The starting design was an antibody Fv set against a resolvase/invertase-type recombinase catalytic domain-containing protein from Kribbella. All structures and binding changes described here were predicted by computation, not observed.

Target: MNPADDLDEELFDDVTRPLLVGYIRRGLLSTEDEIAELETDMAVFARLEGYSMGYTYVEYSERTSAALEALVASIGNQENVAVVIPSPLHFLSTAGPLNLRQAFEQATGARVHLLAL

Starting design: VH: EVQLQQSGAELVKPGASVKLSCKASGYTLSASRIYWVKQRPGQGPEWIGEIKVGTGNAKFNEKFKSKATLTVDKSSSTAYIQLSSLTSEDSAVYYCSSLVIDFSEDGLSSYWGQGTTLTVSS VL: DVVMTQTPKFLLVSAGDRVTITCKASQSVNNNLAWYQQKPGQSPKLLIYYASNRKTGVPDRFTGSGYGTDFTFTISAVQAEDLAVYFCQQDNGNSITFGGGTKLEIK

Modelled complex:
Amino acid sequence: MNPADDLDEELFDDVTRPLLVGYIRRGLLSTEDEIAELETDMAVFARLEGYSMGYTYVEYSERTSAALEALVASIGNQENVAVVIPSPLHFLSTAGPLNLRQAFEQATGARVHLLAL
Amino acid sequence: EVQLQQSGAELVKPGASVKLSCKASGYTLSASRIYWVKQRPGQGPEWIGEIKVGTGNAKFNEKFKSKATLTVDKSSSTAYIQLSSLTSEDSAVYYCSSLVIDFSEDGLSSYWGQGTTLTVSS
Amino acid sequence: DVVMTQTPKFLLVSAGDRVTITCKASQSVNNNLAWYQQKPGQSPKLLIYYASNRKTGVPDRFTGSGYGTDFTFTISAVQAEDLAVYFCQQDNGNSITFGGGTKLEIK
């Protein structure tokens, strides 16, 4: 009789949905338009996985990690935050072959998700 | 680079409480977690818990949940551990430590304070 | 909690000897295993992380291997300056646990 009363309670709970932030290395993409496509995919991922989609950090420099450092600083000020990247290649170390995804999760406590592309 | 400076040695009586400090310096500490380790002579270290500096939220080893309280003063970048209802089994060296992302070669760097000796004696 | 069983508890060796230390986890920790050196009166120093990755500046004689539950730390040719306690540490994201330690003494 009251279908509107079937609203998802987690949408109206006192608990805020966990934040999802994106990270993209521009140099791994062929075109700038792919950023918008990935941001759309990240927003869909966030909705499906129960996150609130936040900012997407884009690393334009191939020589520095300034956007990644900004992401780390942002996480330090928030609880229940996770990260999404398009593939493991976006978290490759610029100094060597180490997989920064594992180091990132261990140091920050934030889960790193991969898009299923 | 990151440095962790701990407070000086403490001598306290059984049943008292004590608060130990760990002052952090360096660029990455607002993004880091500080964890605390107990080490008694001749024994392996024990993880007590950790605290996220930017939020003040703590997580504990179950063994220490009723013994330890973790807090942080973000403005001074200082983490604290308070140990309550002290007994001689609480006599140990207490370390603070942080695991930080190293964007250079290794991906991780581990920083440790110099340790604080706590002696609980009647 | 993951229990880390470290053996042996002590070693007395000669300079140039090969040293092997083992840590066994009560459940899989994948490669989330580190090795620390603690010289007398000092704080622990990270030597190896992710089971086999040597920290920058750590000499080549220190190596680690393993995955899952069985981990090995080796000093290929011990030097006098290697006198220390060595211990493993796991971090499975839920808790941190340490091995009991191995005291290395050199004749």

Binder residues carry H: (heavy) or L: (light), target residues have no prefix, and numbering is sequential along each chain. CDR-H2 gripped a helix end and loop at I75–E79, while CDR-H1 touched V72 and Q106–T108. CDR-H3 covered hydrophobic residues including L68, F104 and A107, and the light chain hydrogen-bonded to Q102 and Q106. Each round modified the running best, initially this design.

## Round 1

H:R33→G was paired with H:T55→V. The arginine had hydrogen-bonded to the Q106 and A107 backbones and touched T108; the threonine had rested against N77–E79, hydrogen-bonding to E79. The bottom line was far poorer predicted binding. No reliable pose emerged. Glycine removes a side chain and valine lacks threonine's hydroxyl, so either could have been responsible.

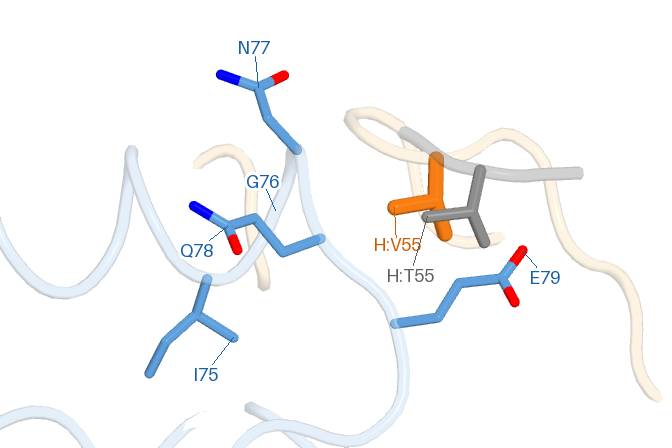
H:T55→V beside I75–E79, with the old side chain gray, the new orange and target residues blue. The close-ups each come from a single predicted structure, whose polar contacts are dashed; the text goes by what most predictions agree on, which may be fewer bonds.

## Round 2

H:T55→H changed that threonine alone. Under this substitution, modelled binding was worse. Histidine bonded to the Q78 backbone instead of E79, while H:K52 and H:N57 lost contacts. The larger ring probably unsettled the loop's close fit.

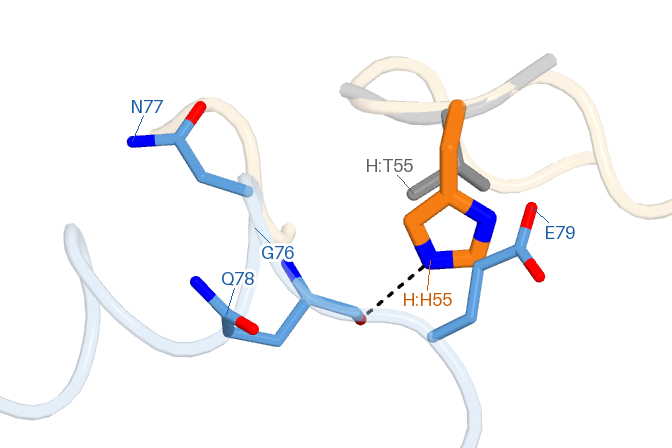
H:T55→H beside G76–E79.

## Round 3

H:R33→F, beside T108, accompanied L:Y50→D. The tyrosine had lain against Q102 and A103, hydrogen-bonding to their backbones and to Q106. Afterwards, the binder showed a predicted gain in affinity and became the running best.

H:F33 kept the T108 contact without arginine's hydrogen bonds, and L:D50 bonded to Q102 and Q106, whose amides suit a carboxylate partner. H:I101 gained A103, while H:F103 gained F104 and a backbone hydrogen bond with T94. Better seating of CDR-H3 may have helped, though neither substitution can be credited alone.

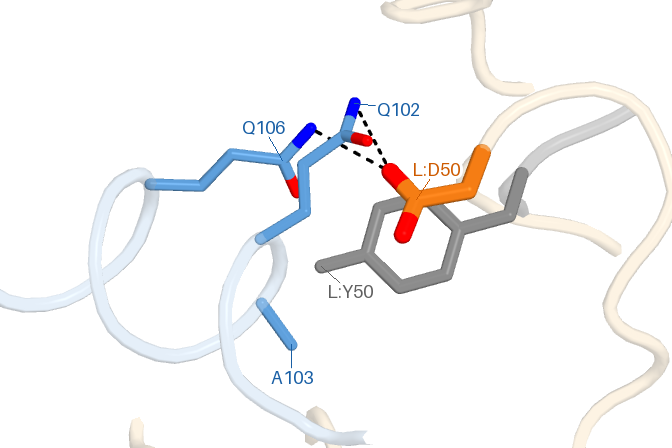
L:Y50→D beside Q102, A103 and Q106.

## Round 4

H:F33→M and L:N32→S replaced the ring on T108 and an amide bonded to Q102 and Q106. With both made, the model suggested severely compromised binding. It found no dependable pose. Methionine may have packed less well than a flat side chain, or serine may have fallen short of the glutamines.

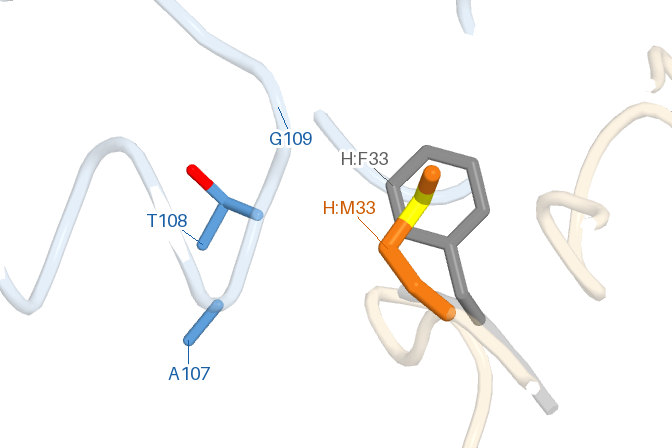
H:F33→M beside A107, T108 and G109.

## Round 5

H:K52→Y replaced a lysine that touched G76 and hydrogen-bonded to the I75 and Q78 backbones. Binding was expected to decrease sharply relative to the running best. The variant could not be placed confidently. Lysine's ammonium suits exposed carbonyls at a helix end, an arrangement tyrosine probably could not reproduce.

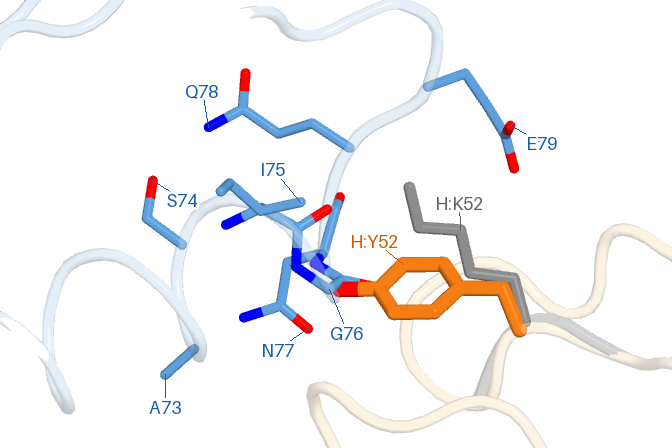
H:K52→Y overlaid on the earlier pose, beside A73–E79.

## Round 6

H:N57→Y enlarged a residue resting against E79. With it applied, predicted binding was greatly reduced. Tyrosine made no lasting target contact, H:T55 lost its E79 bond and H:L99 left A107, although contacts with V72 and S65 appeared elsewhere. The added bulk may have shifted the binder.

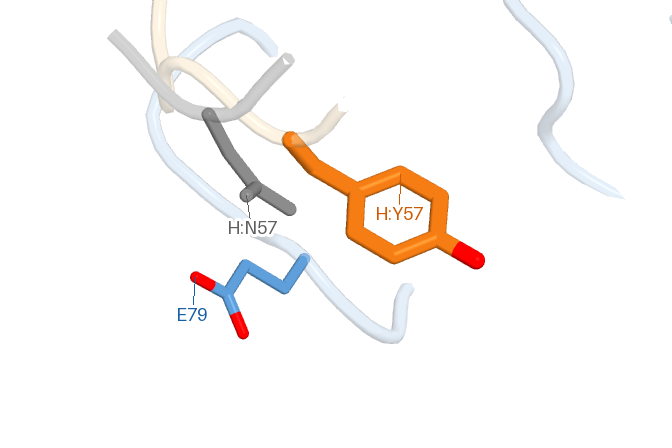
H:N57→Y beside E79.

## Round 7

H:D102→F came with H:F103→L. The aspartate had only grazed L100, whereas the phenylalanine had nestled among L68, F91, L100 and F104, its backbone bonded to T94. The computed verdict was much poorer binding. No trustworthy pose resulted. Leucine may have underfilled this hydrophobic site, though the neighbouring new ring could also have interfered.

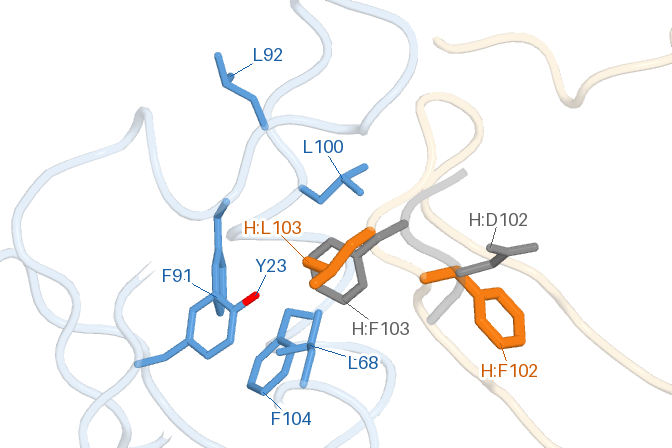
H:D102→F and H:F103→L overlaid on the earlier pose, near L68, F91, L100 and F104.

## Round 8

H:F103→L returned with H:G107→S, at a glycine that skimmed L100. Under this pair, modelled binding was far worse. Leucine lay against S65, L68 and E69, without the F91, L100, F104 or T94 contacts, and serine found no steady partner. H:F33 gained G109, but L:D50 lost its Q106 bond. Both leucine variants thus pointed to a need for the aromatic ring, without isolating it.

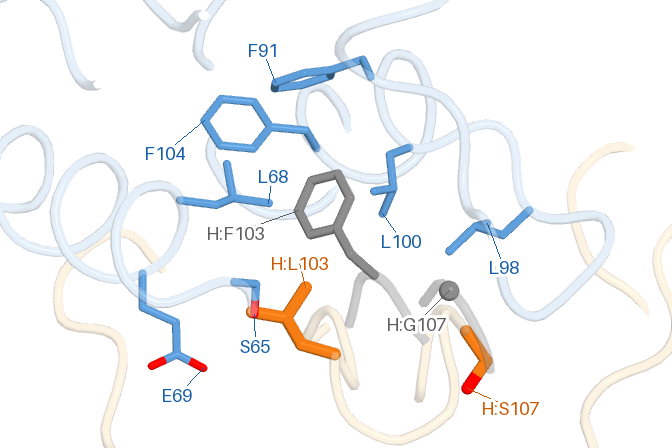
H:F103→L and H:G107→S near S65, L68, E69, F91, L100 and F104.

## Round 9

H:E105→Q neutralised a residue that brushed A95. The binder then showed roughly the same predicted affinity as the running best, which was retained. Glutamine only grazed S93 and A95, suggesting that charge mattered little at this edge.

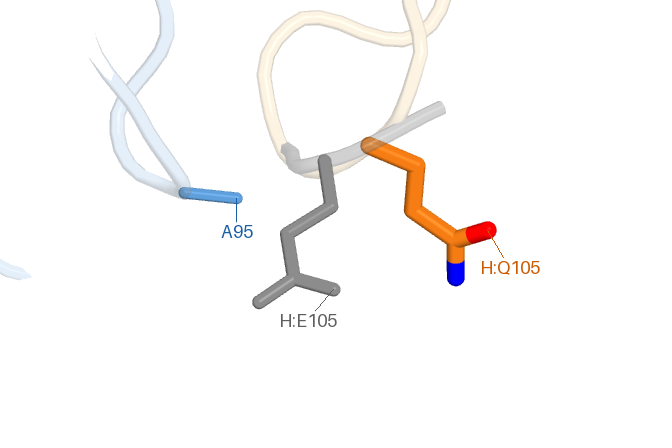
H:E105→Q beside A95.

## Round 10

H:L108→W was combined with L:Y49→Q. The leucine had sat against A103; the tyrosine had lightly touched L98, L100 and A103. Making both was predicted to compromise binding badly. No convincing pose was found. Tryptophan may have crowded the helix, or glutamine may have removed aromatic support.

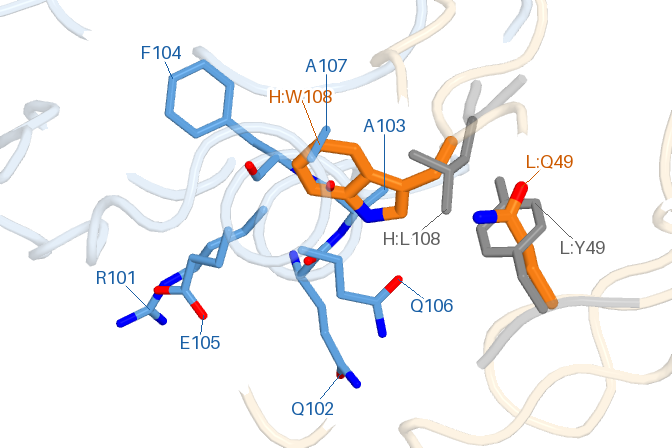
H:L108→W and L:Y49→Q overlaid on the earlier pose, beside R101–A107.

## Round 11

H:S30→L altered a serine in marginal contact with V72. Binding was expected to stay about level, and the substitution was not kept. Leucine merely brushed V72 and N77, probably burying too little surface to matter.

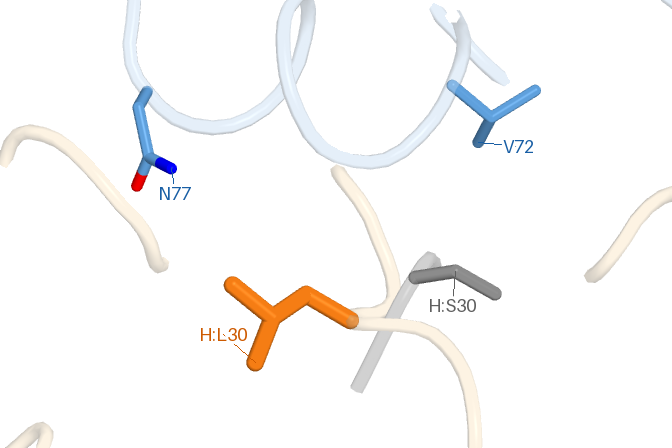
H:S30→L beside V72 and N77.

## Round 12

H:S32→A and H:L99→M changed a serine against T108 and a leucine against Q106 and A107. With both applied, computed binding was reduced. Alanine held no stable contact and methionine scarcely reached A107, so looser packing at either position could explain the loss.

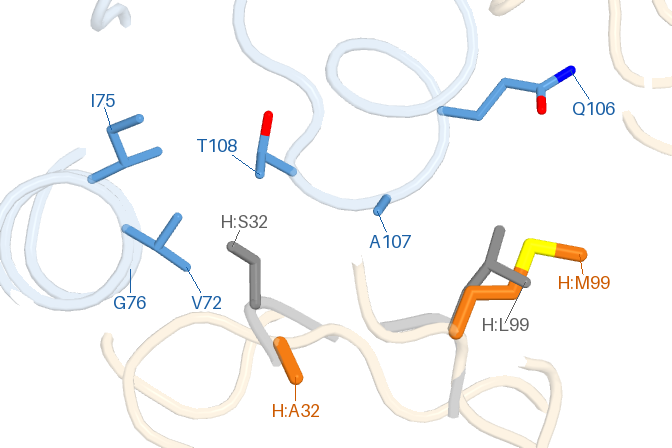
H:S32→A and H:L99→M near V72, G76 and Q106–T108.

## Round 13

H:G54→I and H:G107→R replaced two glycines, the first bonded backbone to backbone with G76, the second just reaching L100. The upshot was far poorer predicted binding. Without a credible pose the cause remained uncertain, but either site may have needed glycine's small size or flexibility.

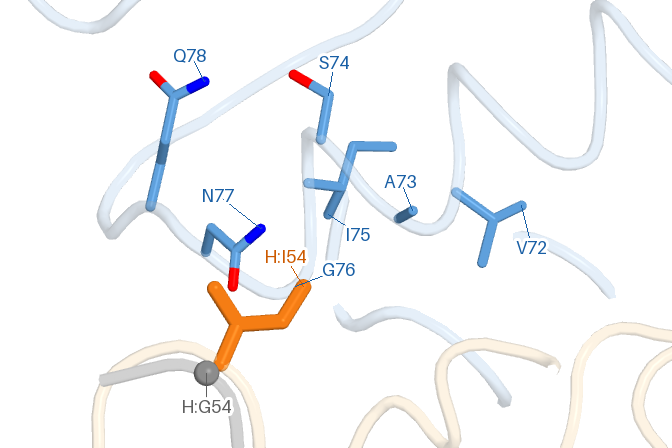
H:G54→I overlaid on the earlier pose, beside V72–Q78.

## Round 14

L:N31→Y replaced an asparagine hydrogen-bonded to Q102. Under this change, modelled binding was worse. Tyrosine kept that bond and added packing, but L:N32 and L:D50 both lost their bonds to Q102. The ring apparently disrupted a shared polar network.

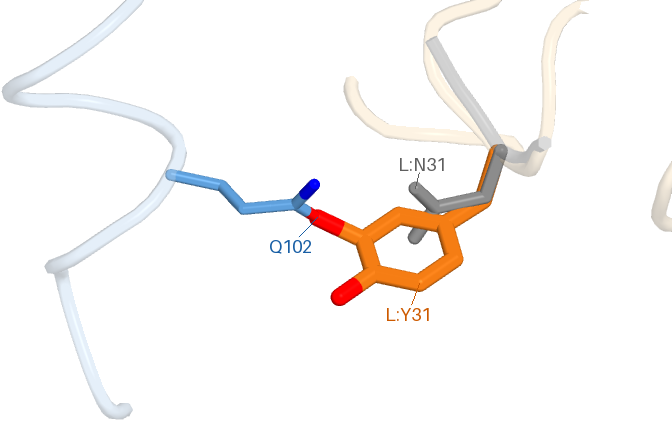
L:N31→Y beside Q102.

## Round 15

H:S32→N lengthened the serine lying against T108. Afterwards, the binder showed a predicted gain in affinity over the running best, and the substitution was kept. Asparagine left T108, hydrogen-bonded to the V72 backbone and rested against G76. Its longer amide side chain probably reached a partner that serine could not.

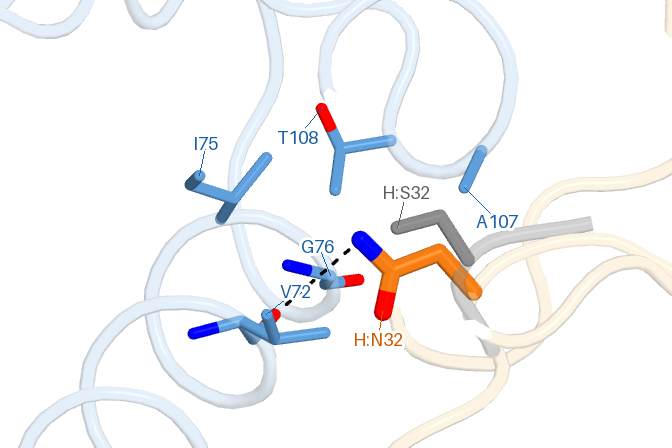
H:S32→N near V72, I75, G76, A107 and T108.

## The resulting design

The overall best carried H:S32→N, H:R33→F and L:Y50→D. It was predicted to bind far better than the start, with moderate confidence in the modelled interface.

Final design: VH: EVQLQQSGAELVKPGASVKLSCKASGYTLSANFIYWVKQRPGQGPEWIGEIKVGTGNAKFNEKFKSKATLTVDKSSSTAYIQLSSLTSEDSAVYYCSSLVIDFSEDGLSSYWGQGTTLTVSS VL: DVVMTQTPKFLLVSAGDRVTITCKASQSVNNNLAWYQQKPGQSPKLLIYDASNRKTGVPDRFTGSGYGTDFTFTISAVQAEDLAVYFCQQDNGNSITFGGGTKLEIK

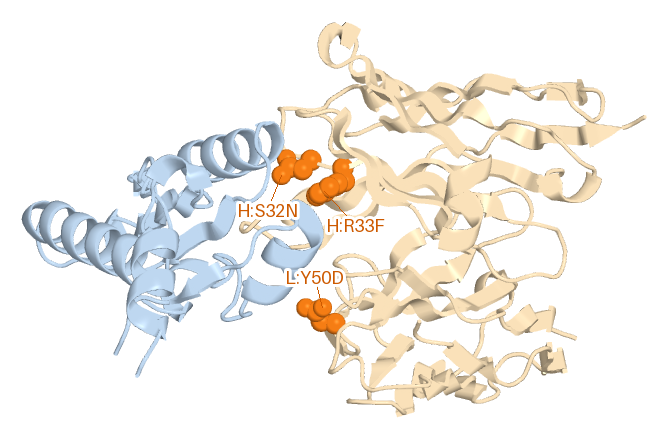
The final complex, with the target pale blue, the binder pale orange and substituted side chains as orange spheres.

## What this target wants

The predictions favored a hydrophobic centre: aromatic H:F103 among L68, F91, L100 and F104, with aliphatic H:L99, H:I101 and H:L108 along the A103–A107 face. A large, flat side chain at H:33 appeared to suit T108.

Around that centre, they favored closely fitted polar groups. H:N32, H:K52 and the backbone of H:G54 engaged the target backbone between V72 and Q78, compact H:T55 and H:N57 met E79, and short amides and a carboxylate at L:N31, L:N32 and L:D50 together held Q102 and Q106.

They argued against bulky rings at H:52, H:55, H:57 and L:31. Shrinking H:F103 or enlarging H:G54, H:G107 or H:L108 also looked unfavorable, although that evidence came only from paired substitutions. The changes tried at peripheral H:30 and H:105 made little predicted difference.